The starting design is a 120-residue nanobody set against a bacterial ribosomal subunit interface protein.

Target sequence: MQVQFNTDESVEGHEAMSQHAEEVVQRVLGRFGEQITRVEIHVSDVNGNKPGDNDKRCLMEARLAGRQPIAVTELAGSVHQAIDGAAQKLKRSVDSTLAKLADRRTPVSMPEDLPESPAD

Starting nanobody: QVQLVESGGGLVQAGGSLRLSCAASGFTVRDEYMGWYRQAPGKQRELVAAITKSGAIVYADFVEGRFTISRGNAKNTVYLQMNSLSVEDTAVYYCATHLTLRPGGYRTYWGQGTQVTVSS

Every structure and binding outcome here comes from a structure prediction model, not from experiment. Residues are numbered sequentially along each chain, without an antibody numbering scheme.

The nanobody rests mainly on the target's strands, using two of its variable loops. In CDR3, Gly104 and Tyr106 form backbone hydrogen bonds with target Thr7, Arg107 makes a salt bridge with target Glu9, and Thr108 hydrogen-bonds to target Asp8. In CDR2, Thr52 and Ser54 hydrogen-bond to target Glu61, while Ala56 and Val58 lie along the target stretch from Pro69 to Thr73. Framework residues Gln44 and Leu47 touch target Asn47 and Arg57, respectively.

Each trial makes replacements in the incumbent, the best design so far, and is judged against it.

## Trial 1: Leu101Tyr and Arg107Glu

With Leu101Tyr and Arg107Glu in CDR3, computed binding goes down. The salt bridge to target Glu9 disappears, as does binder Tyr106's backbone bond to that residue, and neither new side chain finds a lasting contact. Placing a negative charge near Glu9 is a plausible cause, though the two replacements are not tested separately.

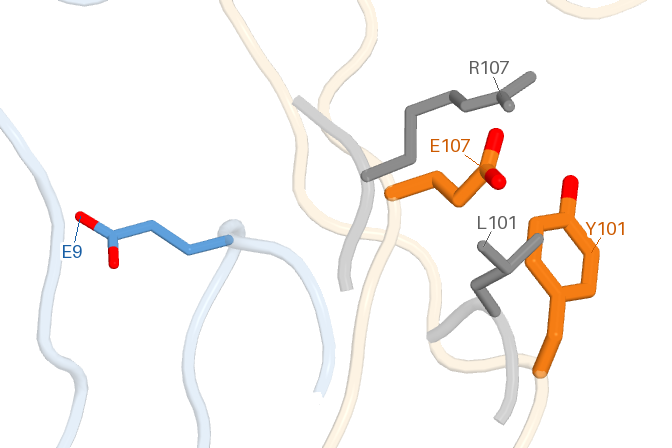
Arg107Glu and Leu101Tyr near target Glu9, with old side chains gray, new ones orange and target residues blue. Throughout, dashed lines are the polar contacts of just the one model drawn; the text counts only contacts that most of the models share.

## Trial 2: Tyr106Lys

The CDR3 variant Tyr106Lys is predicted to bind far worse. Tyrosine lies against target Asn6, Thr7 and Asp8, whereas with lysine the nanobody cannot be placed reliably at all. A flexible, charged chain is probably a poor substitute for a flat ring on this surface.

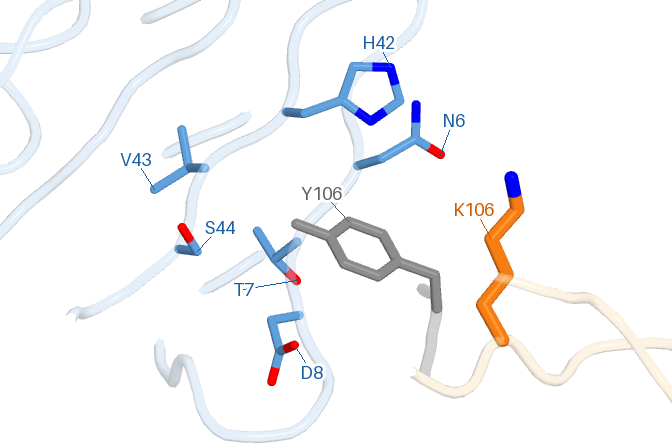
Tyr106Lys laid onto the incumbent's pose, beside target Asn6 to Asp8 and His42 to Ser44.

## Trial 3: Ala56Leu and Tyr106Val

Pairing Ala56Leu in CDR2 with Tyr106Val in CDR3 is predicted to diminish binding greatly. Ala56 fits against target Glu61, Pro69 and Ala71 in the incumbent, but the variant has no dependable docked arrangement. Leucine may crowd that patch, valine may be too short to replace the ring, or both.

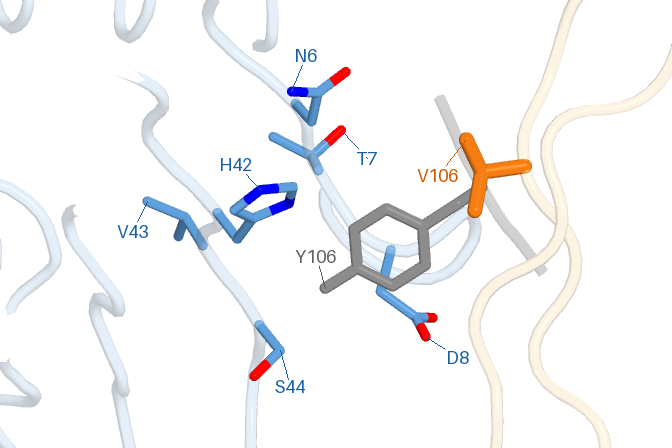
Tyr106Val superimposed on the incumbent's pose, with target Asn6 to Asp8 and His42 to Ser44.

## Trial 4: Tyr106Thr

Computed binding goes down sharply with Tyr106Thr. Threonine keeps the backbone pairing with target Thr7 and adds hydrogen bonds, including one to target His42, but gives up the packing against Asn6 and Thr7 and the backbone bond to Glu9. Binder Leu47, Ser54 and Val58 also lose contacts. Extra polar bonds apparently cannot repay the loss of the ring.

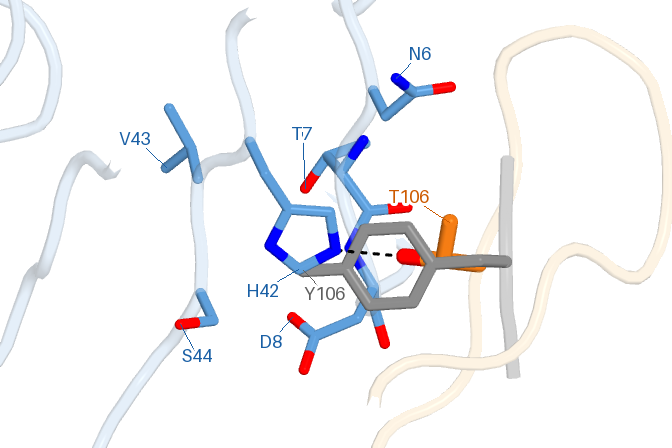
Tyr106Thr among target Asn6 to Asp8 and His42 to Ser44.

## Trial 5: Arg107Lys

Arg107Lys in CDR3 leaves computed binding about the same, so the starting design remains the incumbent. Lysine still touches target Glu9, though without arginine's salt bridge. That particular bridge therefore seems dispensable, at least while the position keeps its positive charge.

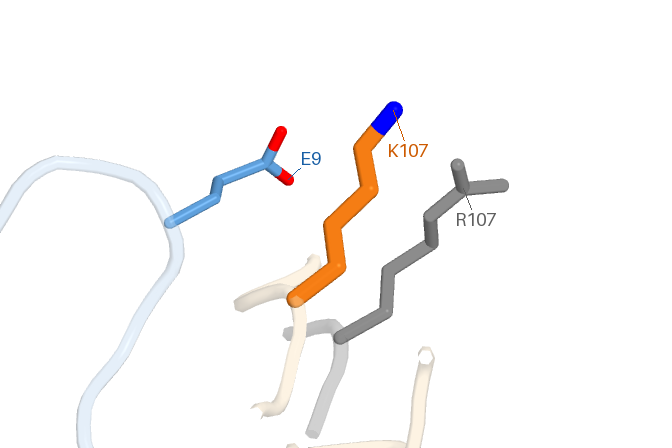
Arg107Lys next to target Glu9.

## Trial 6: Tyr106Phe

Tyr106Phe is predicted to boost binding, and this variant becomes the incumbent. Phenylalanine preserves the packing against target Asn6, Thr7 and Asp8 and the backbone bonds to Thr7 and Glu9, and now also meets His42. The only chemical difference is the missing hydroxyl, which suggests that a plain ring settles more comfortably between these target segments.

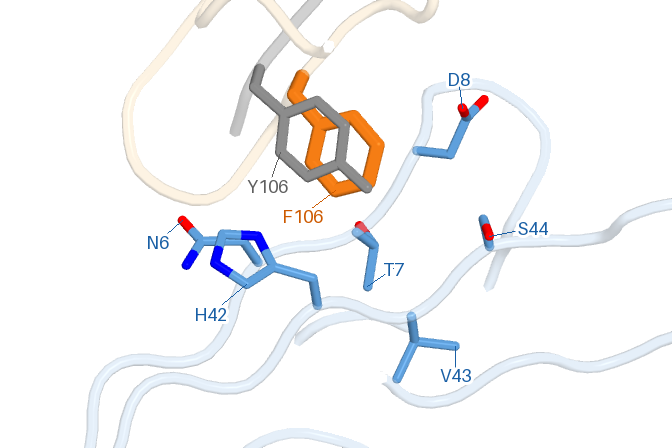
Tyr106Phe with target Asn6 to Asp8 and His42 to Ser44.

## Trial 7: Gly104Ile and Phe106Ala

A variant carrying Gly104Ile and Phe106Ala in CDR3 is predicted to bind much worse. In the incumbent, Gly104's backbone bonds to target Thr7 and to His14 on a helix, while Phe106 supplies packing. The variant yields no trustworthy pose. Added bulk at 104 and removal of the ring could each be responsible.

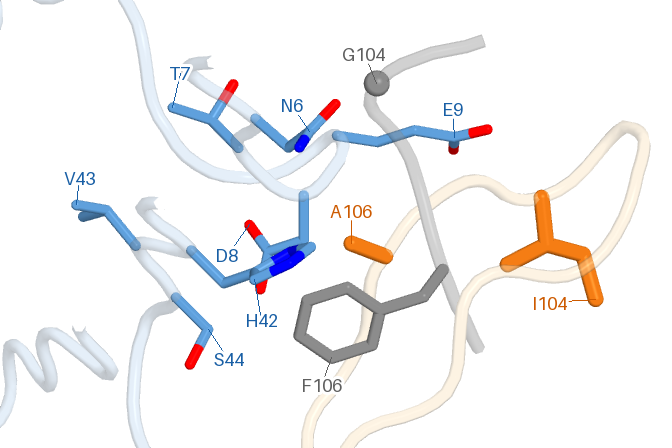
Phe106Ala and Gly104Ile, shown with target Asn6 to Glu9 and His42 to Ser44.

## Trial 8: His98Met

Computed binding goes up with His98Met, near the start of CDR3, and the replacement is carried forward. Histidine has no persistent target partner, whereas methionine reaches target His42, and binder Phe106 gains contact with target Val43. The flexible, nonpolar chain may complete the packing around His42. This seems to outweigh the loss of three contacts: binder Leu47, Val58 and Thr108 with target Arg57, Thr73 and Asp8, respectively.

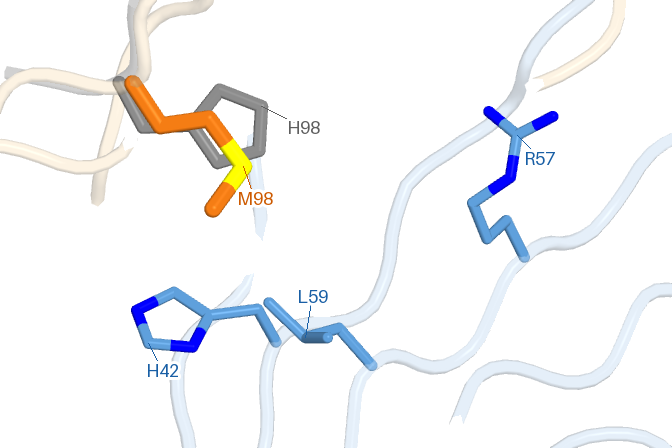
His98Met near target His42, Arg57 and Leu59.

## Trial 9: Ser54Asn and Phe106Leu

Together, Ser54Asn in CDR2 and Phe106Leu in CDR3 send computed binding far down. Asn54 keeps a hydrogen bond to target Glu61 but leaves Arg63 and Pro69. Leu106 touches only target Asn6 and His42 and loses the backbone bond to Thr7. The pose shifts, and binder Gly104 loses its bond to target His14. Hydrophobicity alone may be insufficient at 106, although Asn54 could share the blame.

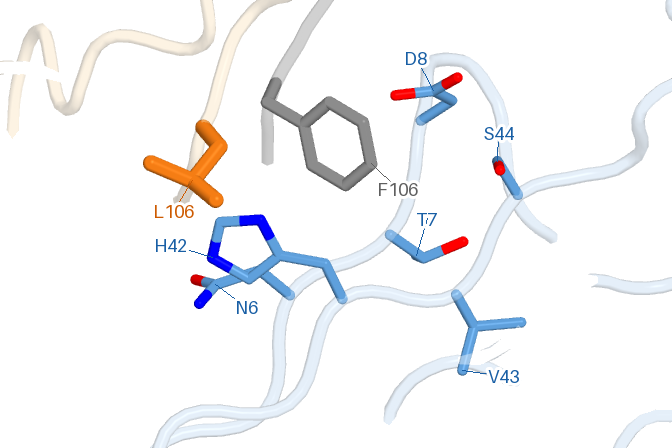
Phe106Leu beside target Asn6 to Asp8 and His42 to Ser44.

## Trial 10: Gly104Leu

On its own, Gly104Leu is predicted to diminish binding severely. Glycine's backbone bonds to target Thr7 and His14 both vanish, and leucine merely grazes Asn6 and His14. Glycine can approach closely and adopt backbone angles that other residues resist, and either property may be what CDR3 needs here.

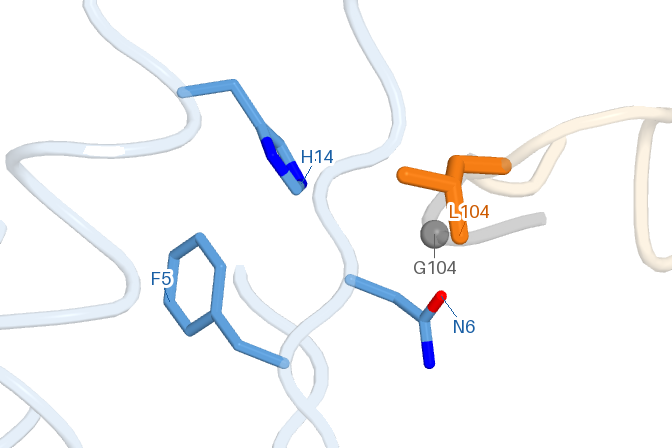
Gly104Leu with target Phe5, Asn6 and His14.

## Trial 11: Ser54Gly and Leu101Thr

With Ser54Gly in CDR2 and Leu101Thr in CDR3, the nanobody is predicted to bind better, and both enter the incumbent. Gly54 bonds to target Glu61 through its backbone, giving up serine's contacts with Arg63 and Pro69. Leu101 only brushes target Glu9, and Thr101 has no consistent contact. These contacts do not explain the gain, and neither replacement can be credited alone.

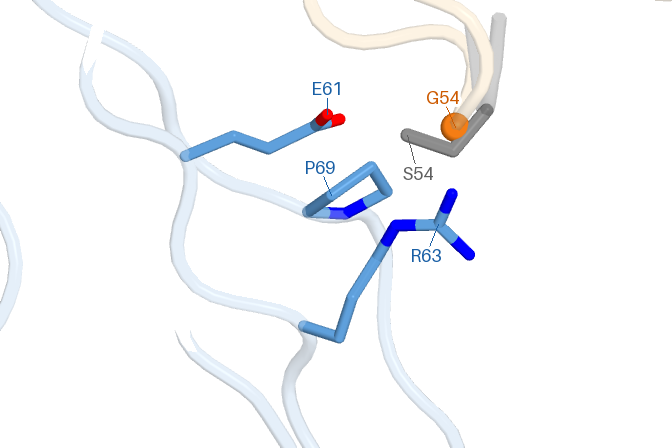
Ser54Gly near target Glu61, Arg63 and Pro69.

## Trial 12: Arg30Asn and Gly105Leu

Computed binding holds about level with Arg30Asn in CDR1 and Gly105Leu in CDR3, so neither is kept. Position 30 has no stable target contact in either form. Gly105 skims target Asn6 and Thr7, and leucine extends that light touch to Asp8, Glu9 and His14. Binder Thr101 and Phe106 gain hydrogen bonds to target Glu9 without evident benefit.

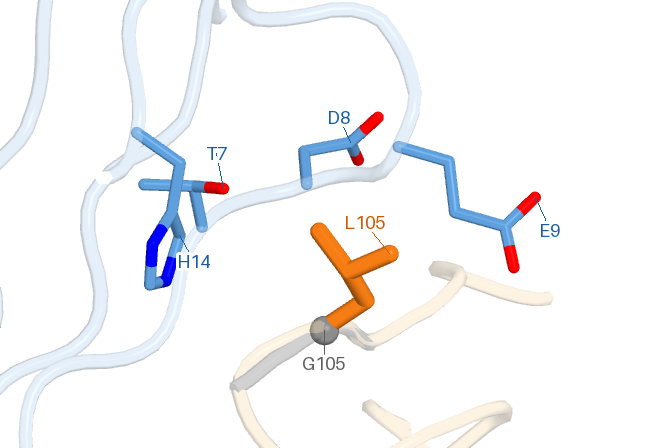
Gly105Leu alongside target Thr7, Asp8, Glu9 and His14.

## Trial 13: Gly105Leu

Gly105Leu alone is predicted to bind about as well as the incumbent, which stays. Like glycine, leucine makes only glancing contact, here with target Asn6 to Asp8 and His14. Compare the same replacement at 104: neighbouring glycines can differ greatly, probably because only one holds the target closely through its backbone.

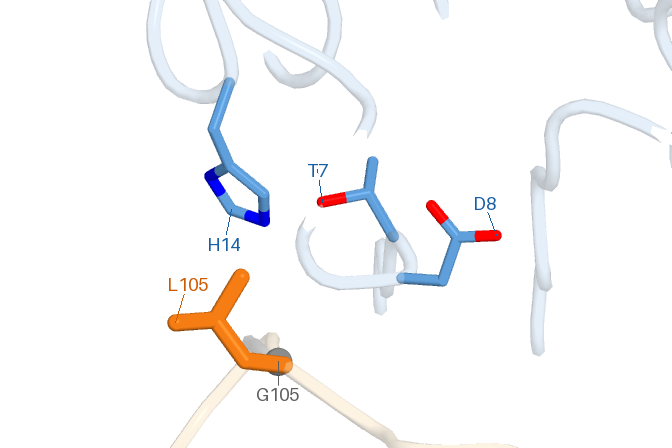
Gly105Leu near target Thr7, Asp8 and His14.

## Trial 14: Glu32Tyr and Gly105Leu

Combining Glu32Tyr in CDR1 with Gly105Leu makes no clear difference to computed binding, and the pair is set aside. Neither residue at 32 engages the target steadily, and Leu105 remains peripheral. The bonds from binder Thr101 and Phe106 to target Glu9 appear again, suggesting that extra attachment to this loop residue is worth little.

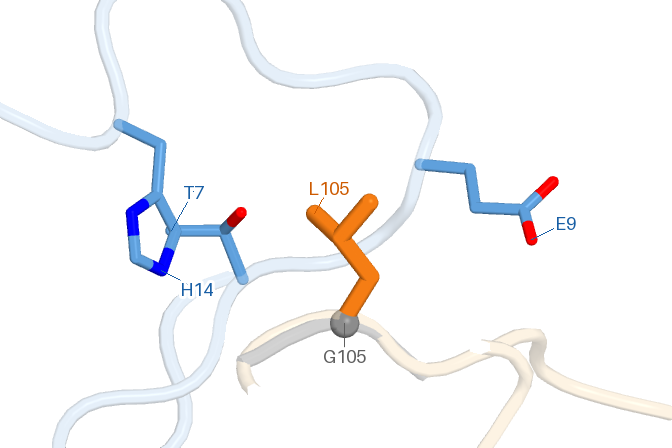
Gly105Leu with target Thr7, Glu9 and His14.

## Trial 15: Ala56Leu and Phe106Arg

Ala56Leu with Phe106Arg is predicted to bind far worse. The incumbent's Ala56 nestles against target Pro69, Ile70 and Ala71, and its Phe106 spans target Asn6 to Asp8, His42 and Val43. No convincing complex emerges for the variant. Arginine may be unsuitable in the way lysine is, while the effect of Ala56Leu stays unresolved because both of its trials also change 106.

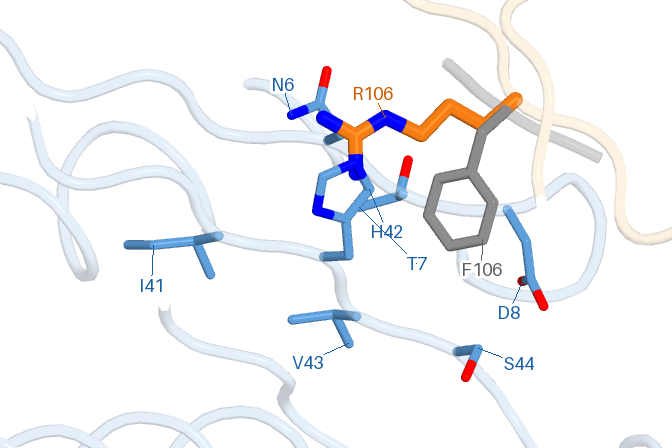
Phe106Arg laid onto the incumbent's pose, among target Asn6 to Asp8 and Ile41 to Ser44.

## Trial 16: Thr52Ile

Computed binding goes down steeply with Thr52Ile in CDR2. Threonine touches target Leu59 and hydrogen-bonds to Glu61. Isoleucine contacts Glu61 and Pro69 but has no hydroxyl to donate a bond, and binder Ala56 loses target Ile70 and Ala71. A larger, nonpolar group beside the carboxylate probably both deprives it of a partner and unseats the loop.

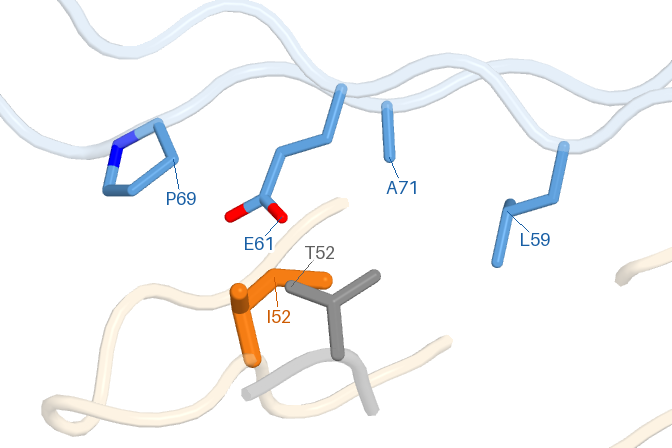
Thr52Ile beside target Leu59, Glu61, Pro69 and Ala71.

## Trial 17: Gly54Pro

Gly54Pro in CDR2 is predicted to diminish binding. Proline rests against target Glu61, Arg63 and Pro69, but glycine's backbone bond to Glu61 is gone. Proline lacks an amide hydrogen and restricts the backbone, and either feature could cost more than the added packing returns.

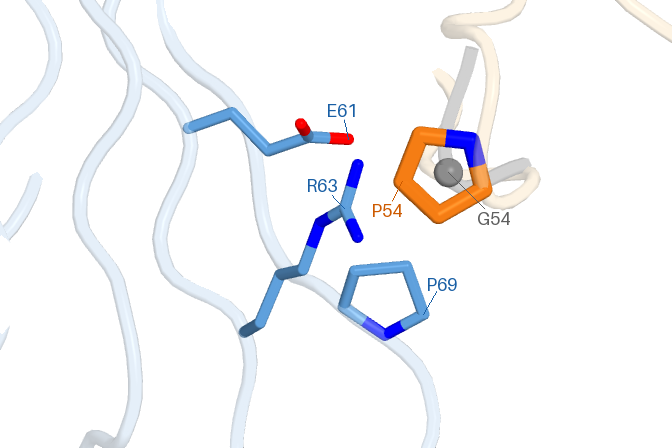
Gly54Pro with target Glu61, Arg63 and Pro69.

## Trial 18: Gly105Thr

With Gly105Thr, computed binding is essentially unchanged, and glycine stays. In place of faint contacts with target Asn6 and Thr7, threonine leans on Glu9, which also gains contacts with binder Thr101, Phe106 and Arg107. Once again, more contact with Glu9 brings no predicted advantage.

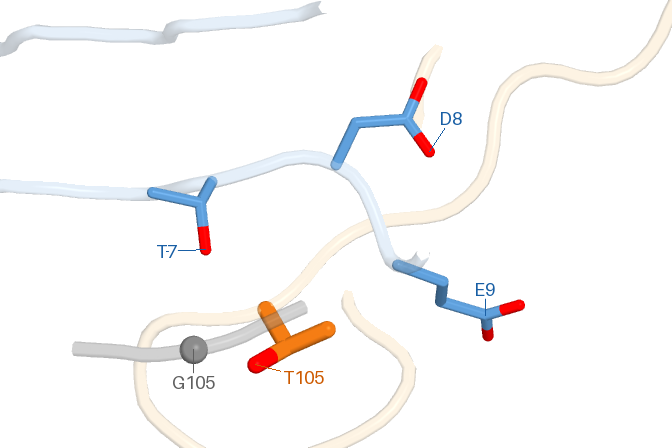
Gly105Thr near target Thr7, Asp8 and Glu9.

## Trial 19: Gly54Ser and Phe106Tyr

Restoring two starting residues through Gly54Ser and Phe106Tyr gives a variant predicted to bind worse. Ser54 bonds to target Glu61 and touches Pro69. Tyr106 trades packing against target Val43 for a hydrogen bond to its backbone, and adds a backbone bond to Glu9. The result agrees with the earlier preference for phenylalanine, although serine may contribute too.

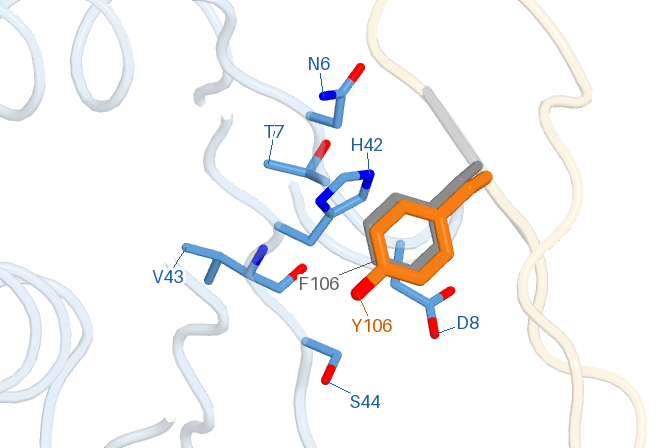
Phe106Tyr among target Asn6 to Asp8 and His42 to Ser44.

## The design and its target

The best design overall comes from trial 11 and carries Ser54Gly, His98Met, Leu101Thr and Tyr106Phe. It is predicted to bind far better than the start, with a confidently modelled interface.

Final sequence: QVQLVESGGGLVQAGGSLRLSCAASGFTVRDEYMGWYRQAPGKQRELVAAITKGGAIVYADFVEGRFTISRGNAKNTVYLQMNSLSVEDTAVYYCATMLTTRPGGFRTYWGQGTQVTVSS

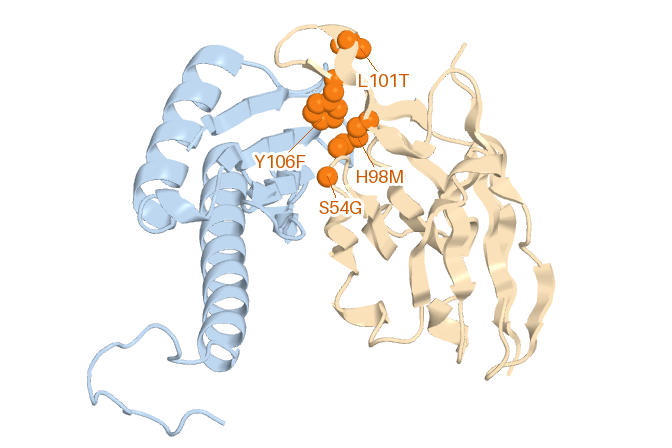
The whole final complex, with the target pale blue, the binder pale orange and side chains that differ from the start as orange spheres.

The predictions favor a binder with two anchors. In CDR3, they favor phenylalanine at 106, its ring against target Asn6 to Asp8, His42 and Val43 and its backbone paired with Thr7. Tyrosine is second best, and every variant tried without an aromatic ring there is predicted to bind far worse. Methionine at 98 adds nonpolar packing against target His42, and glycine at 104 lets the backbone reach target Thr7 and His14.

In CDR2, they favor small residues that hydrogen-bond to target Glu61: threonine at 52 and glycine at 54, the latter supported only in combination with Thr101. Ala56 and Val58 cover the target patch around Ala71, though their ideal size is unsettled. Binder Tyr33, Gln44 and Leu47 complete the interface at target Leu59, Asn47 and Thr73, respectively, and remain untested.

Binder positions 30, 32 and 105 tolerate the replacements tried, and 107 accepts lysine. The predictions argue against losing the ring at 106, adding bulk at 104, or putting isoleucine at 52 or proline at 54, and, less certainly, against a negative charge at 107.